Q: The target is a DUF3455 domain-containing protein from Methylococcaceae. Its sequence is: MVKRKYKYLAGCLTVVLSVPCFSGIDELPESLRPPEAYRQLQTVHAKGDQIYQCTLEQGQYVWKVTAPDAALYDDNGNIVGNHYAGPIWEYKAGSKVRGNVVAKVDKSAEGAISWLLLEVVEHNGAGFLADVSYINRINTQMGLPPATPCGSNNPGAEKRSPYQADYVFYGK

The starting design is a 73-residue minibinder: MDIGEFEMLVKHVQRKVKSYQGISDEEAQRYIDIIMAAYRKAKAGGDEELAKALEDLMQRMLKELTKALHARQ

The predicted pose of the binder on its target:
Amino acid sequence: MVKRKYKYLAGCLTVVLSVPCFSGIDELPESLRPPEAYRQLQTVHAKGDQIYQCTLEQGQYVWKVTAPDAALYDDNGNIVGNHYAGPIWEYKAGSKVRGNVVAKVDKSAEGAISWLLLEVVEHNGAGFLADVSYINRINTQMGLPPATPCGSNNPGAEKRSPYQADYVFYGK
Amino acid sequence: MDIGEFEMLVKHVQRKVKSYQGISDEEAQRYIDIIMAAYRKAKAGGDEELAKALEDLMQRMLKELTKALHARQ
């Protein structure tokens, strides 16, 4: 994208307020930044579902997310992975990681599930994900609990909420 | 399509087809079209091992779709 880069630079210098060079800049909240030693390795684009189950929790029926079920795509639209219960990210050539959420930023006012920082707590297989230590979930769309009420008339019911997100993988 | 991407596609499709709730007839047709396009490309490029794997996937998908349609009736 050489022509795009040159246009971008020229536009930024002439009209700072036009922030065209920054319309693609994503300001990651401080609480979601991995430790400074880790650098961004790759971003994948998820499309799929958040799976919810109607669960009795502390005397209240609530939709509880139980698992994602999504395909992972690269920037060219090629399927390069899968994301499912664990939560596990699986990448081509056999590598897998399991993550644990360590920070959240609420996005429910925007109709979407939270942005996350996850720490990798388990690696399986060789390949790209073997080097990954942190994961962001960002640019989330939809995925919130079903609007249909969860109550005593449907305990254990399972529903799927479509979602999209970007997953950014970090390593040393 | 490299072999790793093929494996991810196969796993994705298998999960979707097995989950009757997770795939529409339109989605199923789209995945069939993707596999057919990859099959033609593999044949044209002389990659008979990949072409065979794609053919086997197509046969399995058609069998699973037939079962799913039968269950709806």
């Amino acid at each position: 994208m050489v022509k795009r880069k040159y246009k971008y630079l020229a536009g930024c210098l002439t009209v700072v307020l036009s922030v065209p060079c920054f319309s693609g800049i994503d300001e990651l909240p401080e609480s979601l930044r991995p430790p400074e030693a880790y650098r961004q390795l790759q971003t994948v684009h998820a499309k799929g579902d958040q799976i919810y189950q109607c669960t009795l929790e502390q005397g209240q029926y609530v939709w509880k997310v139980t698992a994602p079920d999504a395909a992972l795509y690269d920037d060219n639209g090629n399927i390069v992975g899968n994301h499912y219960a664990g939560p596990i990210w699986e990448y081509k050539a056999g590598s897998k990681v399991r993550g644990n959420v360590v920070a959240k930023v609420d996005k429910s006012a925007e109709g979407a599930i939270s942005w996350l920082l996850l720490e990798v707590v388990e690696h399986n297989g060789a390949g790209f994900l073997a080097d990954v230590s942190y994961i962001n979930r960002i640019n989330t769309q939809m995925g919130l609990p079903p609007a249909t009420p969860c109550g005593s008339n449907n305990p254990g019911a399972e529903k799927r909420s479509p979602y999209q997100a970007d997953y950014v993988f970090y390593g040393k | 399509m490299d072999i790793g991407e093929f494996e991810m596609l196969v796993k994705h499709v298998q999960r979707k087809v097995k989950s009757y709730q997770g795939i529409s007839d339109e989605e199923a047709q789209r995945y069939i079209d993707i596999i057919m396009a990859a099959y033609r490309k593999a044949k044209a490029g002389g990659d008979e091992e990949l072409a065979k794997a794609l053919e086997d996937l197509m046969q399995r998908m058609l069998k699973e779709l037939t079962k799913a349609l039968h269950a709806r009736q």

Where does it sit?

A: Its first helix lies across a site made mostly of strands, including target D69, A71, V80, G81, N82 and E90, with target I79 and K92 in loops. All structures and outcomes here are computed, so experiments could disagree.

Q: Binder S19, in helix 1, only grazes target R160. Should I expect S19A to leave binding intact, or change it?

A: Change it, for the worse, the predictions say. The candidate cannot be placed reliably, so a role for the lost hydroxyl is only a guess. The starting design remains the current lead.

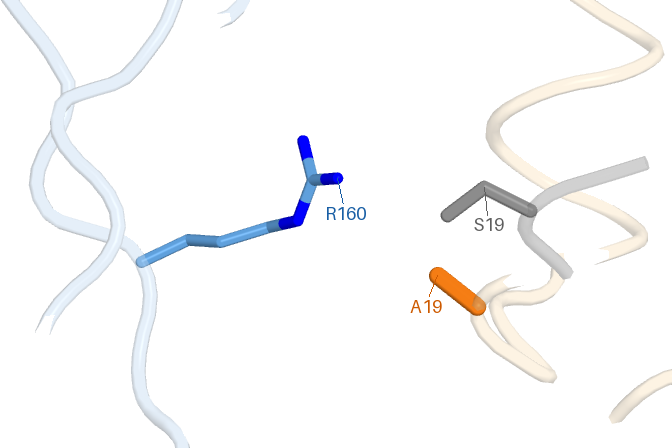
S19A is overlaid on the earlier pose near target R160, with the old side chain gray, the new one orange and target residues blue. Throughout, dashed lines are the polar contacts of just the one model drawn; the discussion ignores those that don't recur across predictions.

Q: Binder R15, in helix 1, makes a salt bridge with target D69 and a hydrogen bond to target N82. Is R15S better, worse or a tie?

A: Worse, as modelled, so R15 stays. No dependable pose emerges, but a short, neutral serine probably cannot replace arginine's reach and charge.

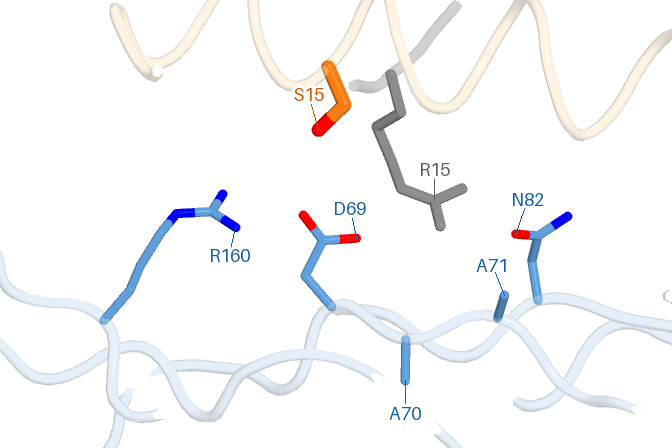
R15S is overlaid on the earlier pose near target D69, A71 and N82.

Q: Binder D2, in the opening loop, forms a salt bridge with target K92. Does D2E damage binding?

A: It does; predicted binding suffers, and D2 is kept. The candidate's placement is uncertain. Since the charge is unchanged, the extra length may be responsible.

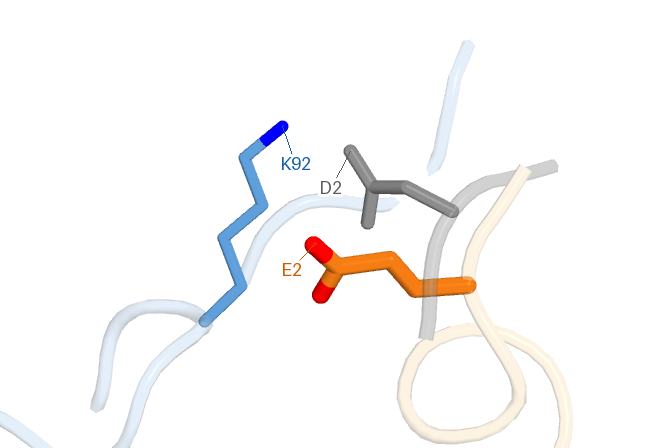
D2E is overlaid on the earlier pose beside target K92.

Q: Binder Q21, in helix 1, has no lasting contact with the target. Should I expect Q21E to change binding?

A: Yes, for the better in the predictions, and this becomes the current lead. E21 also stays clear of the target, so contacts don't explain the gain.

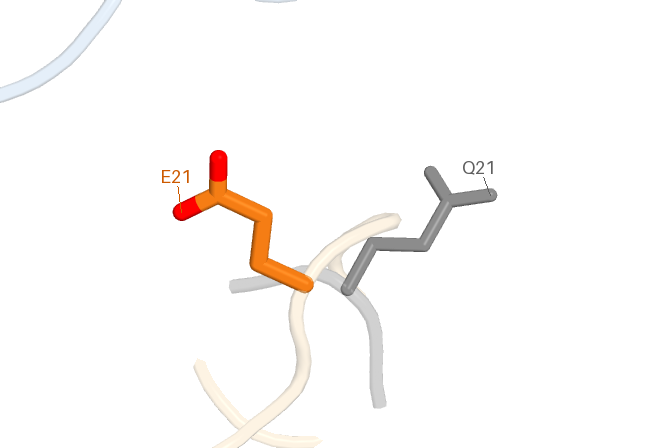
Q21E is shown with no target residue close enough to draw.

Q: Binder Y31, in helix 2, also lies outside the interface. How would you tag Y31R: better, worse or tie?

A: Better, by a large computed margin, and it joins Q21E in the current lead. R31 makes no consistent target contact. Elsewhere, binder E5 and L9 settle against target I79, binder H12 moves from target I79 to D69, and binder K11 loses its packing against target E90. The substitution may act indirectly, by adjusting how helix 1 sits.

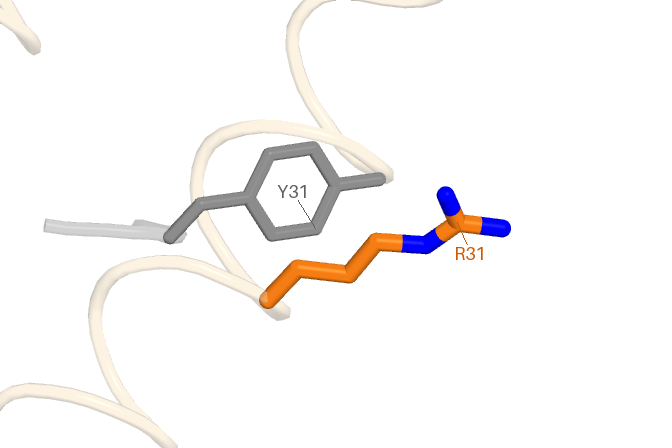
Y31R is shown with the old binder laid onto the new pose and no target residue in range.

Q: Binder K67, in helix 3, has no regular partner on the target. Assess whether K67A damages binding.

A: It doesn't; predicted binding is stable. Alanine finds no partner either, suggesting the lysine contributes little. The current lead is unchanged.

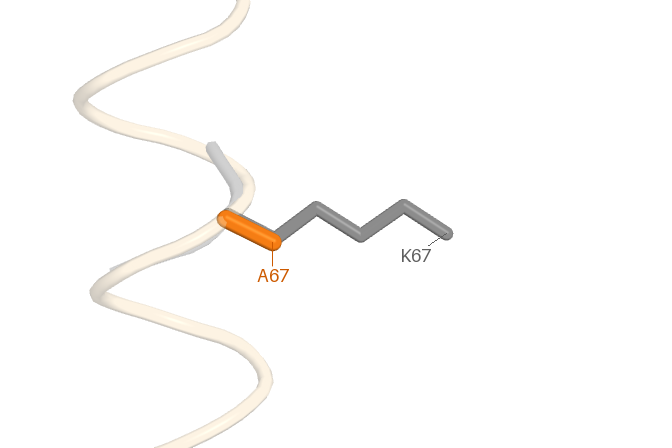
K67A is shown with no target residue nearby.

Q: In the current lead, binder R15 rests against target D69 and Y84, with a salt bridge to D69. Would R15F leave binding intact?

A: No, predicted binding becomes far worse, with no trustworthy pose, and R15 stays. Serine and phenylalanine both fall short, which suggests this acidic spot prefers a long, positive side chain over bulk alone.

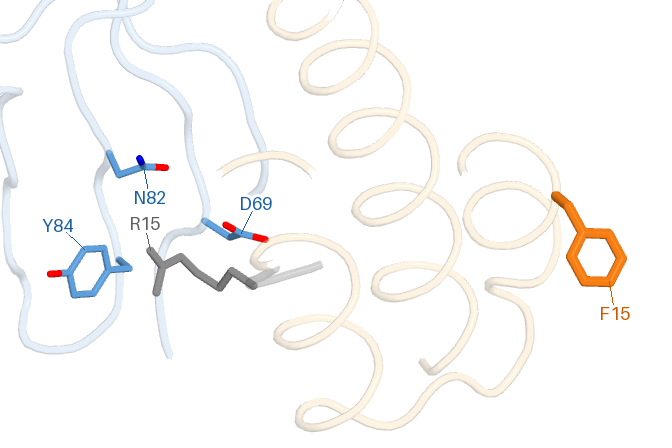
R15F is overlaid on the earlier pose near target D69, N82 and Y84.

Q: Binder L69, in helix 3, leans on target R160. Is L69V better, worse or a tie?

A: A predicted tie, so L69 is retained. The shorter valine only brushes target R160, while binder R15 gains contact with target N82. Close packing at this position seems dispensable.

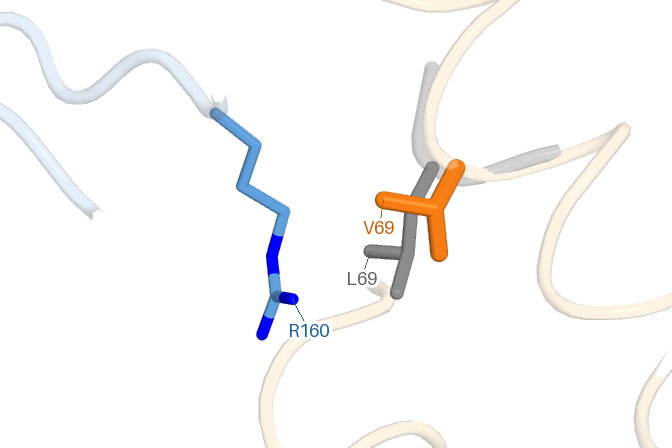
L69V is shown beside target R160.

Q: Back to binder D2 and its salt bridge with target K92: does D2N harm binding?

A: It doesn't; modelled binding holds, and the current lead keeps D2. Asparagine hardly reaches target K92, and binder E5 stops packing against that lysine. Alongside D2E, this hints that length matters more than charge, although the two substitutions start from different leads.

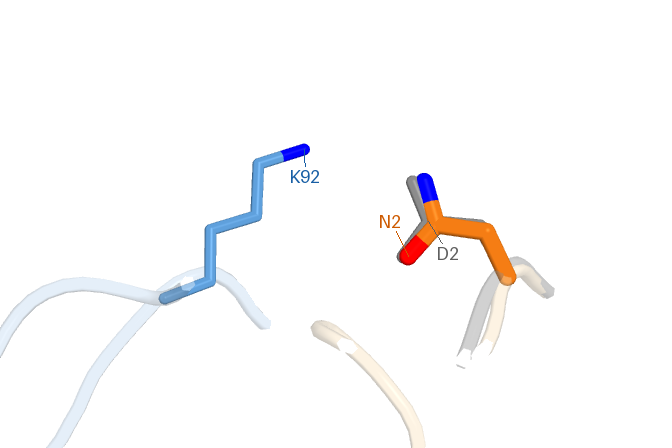
D2N is shown beside target K92.

Q: Binder M8, in helix 1, nestles among target I79, V80, G81, E90 and K92, with a backbone hydrogen bond to target N82. Should I expect M8W to change binding?

A: Yes, for the worse in the predictions, so M8 stays. Tryptophan touches target V80, G81, K92 and A93 and hydrogen-bonds to target E90, but the pose shifts. Binder D2 loses its salt bridge and binder E5 leaves target N78, while binder Q59 and L62 reach target I79. The large ring probably cannot fit without moving the binder.

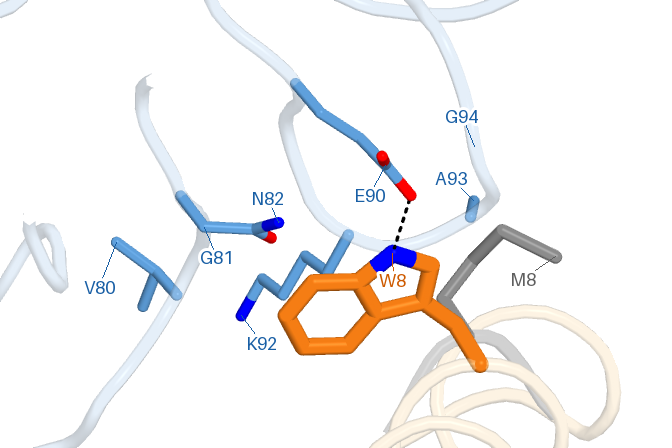
M8W is shown near target V80, G81, E90, K92 and A93, with the old binder laid onto the new pose.

Q: Binder L50, in helix 3, makes no sustained target contact. Tag L50K: better, worse or tie.

A: Better, as computed, and it joins Q21E and Y31R in the current lead. K50 doesn't engage the target, and binder E5 loses packing against target K92, so the contacts offer no clear explanation.

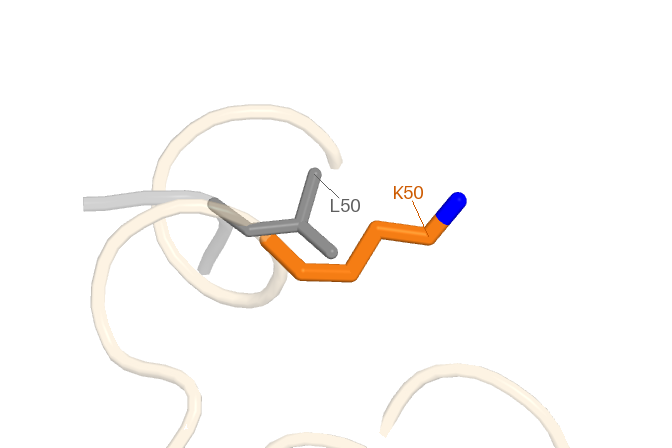
L50K is shown with no target residue close enough to draw.

Q: Binder E5, in helix 1, touches target N78 and I79 and forms a salt bridge with target K92. Does E5Q damage binding?

A: It doesn't; binding is expected to stay about the same. Glutamine keeps only the contact with target I79, so this salt bridge appears optional, perhaps because binder D2 also pairs with target K92. The current lead retains E5.

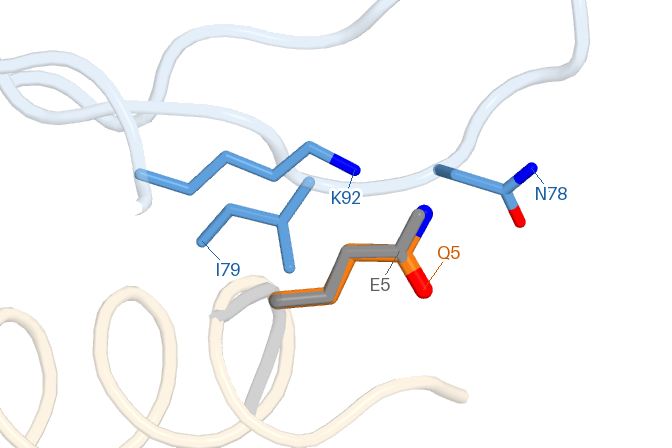
E5Q is shown near target N78, I79 and K92.

Q: Binder Q73, at the chain's end, lies against target K159 and R160 and hydrogen-bonds to both. Would Q73S leave binding intact, or change it?

A: Leave it intact, by prediction, and Q73 stays. Serine loses the packing against target R160 but keeps both hydrogen bonds, one from its own backbone to target K159 and one to the backbone of target R160. A small polar residue apparently suffices.

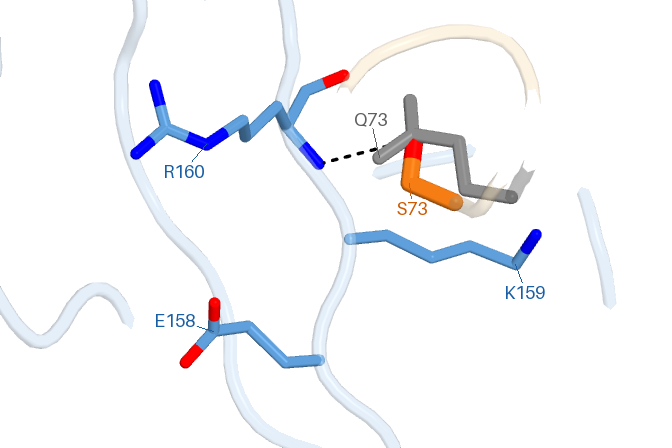
Q73S is shown near target E158, K159 and R160.

Q: Binder L9, in helix 1, sits against target I79. Is L9E better, worse or a tie?

A: Far worse in the predictions, so L9 is kept. Glutamate still touches target I79, but binder H12 loses contacts with target D69 and N82. Binder R15 engages N82 and replaces binder K16 in the salt bridge to D69. The likely cost is pressing a charge against a hydrophobic isoleucine, which cannot make up for the water it displaces.

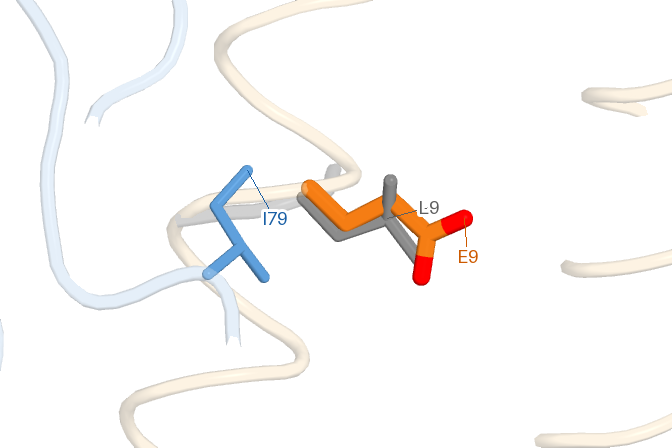
L9E is shown beside target I79.

Q: Binder Q14 is in helix 1 but has no persistent target contact. Assess whether Q14M damages binding.

A: It doesn't; computed binding is stable. Methionine doesn't engage the target either, probably because this position points away from the site. The current lead stands.

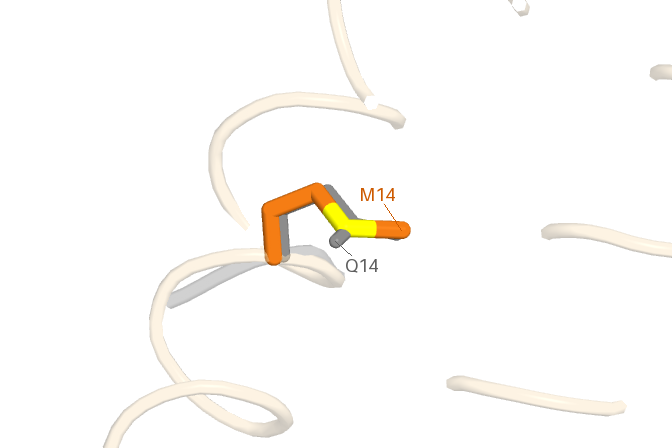
Q14M is shown with no target residue in range.

Q: Binder M8 still contacts target I79, V80, G81, N82, E90 and K92. Should I expect M8Y to leave binding intact, or change it?

A: Change it, and much for the worse, as modelled. Tyrosine keeps those contacts and adds hydrogen bonds to the backbone of target Y91 and K92, while binder R15 gains bonds to target D69 and N82. However, binder D2 and E5 both lose their salt bridges to target K92, and binder H12 loses its hydrogen bond to target N82. As with tryptophan, a rigid ring seems to gain local bonds at its neighbours' expense. M8 stays.

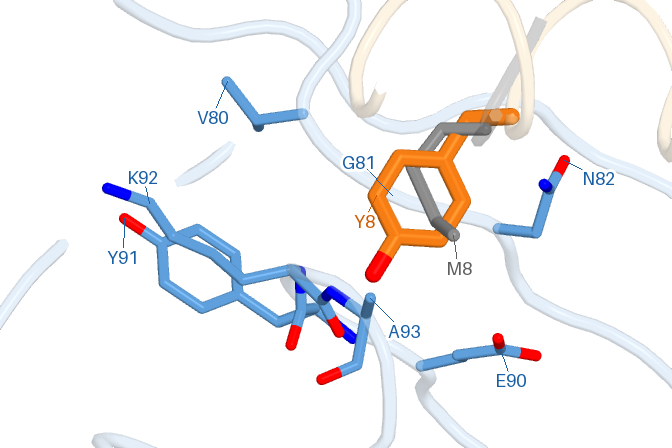
M8Y is shown near target V80, G81, N82, E90, Y91 and K92.

Q: Which design comes out best overall?

A: The one carrying Q21E, Y31R and L50K, with far better predicted binding than the start and a confidently modelled interface: MDIGEFEMLVKHVQRKVKSYEGISDEEAQRRIDIIMAAYRKAKAGGDEEKAKALEDLMQRMLKELTKALHARQ

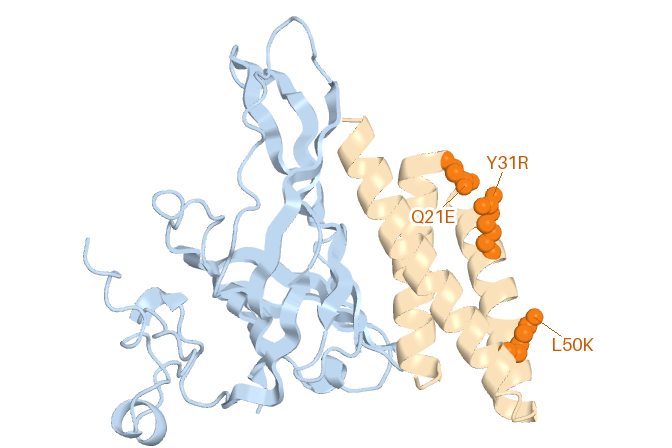
The final complex is shown with the target pale blue, the binder pale orange and the side chains changed by Q21E, Y31R and L50K as orange spheres.

Q: What does this target want from a binder?

A: The predictions favor an interface carried mainly by helix 1. Binder position 8 suits a flexible methionine over target V80 and G81, position 9 a hydrophobic side chain against target I79, and position 15 an arginine beside target D69 and Y84. Serine is preferred to alanine at binder position 19, where it hydrogen-bonds to target R160 in the final model.

Polar pairs surround these: binder K11 with target E90, binder H12 with target N82, binder K16 with target D69, and binder H70 with target D49. No substitution tests those four directly. Binder positions 2, 5, 69 and 73 each tolerate a neutral or smaller replacement.

The predictions argue against aromatics at binder position 8, a negative charge at 9, serine or phenylalanine at 15, and the longer acid at 2. They favor keeping the contact face intact, together with the charged residues outside it at binder positions 21, 31 and 50.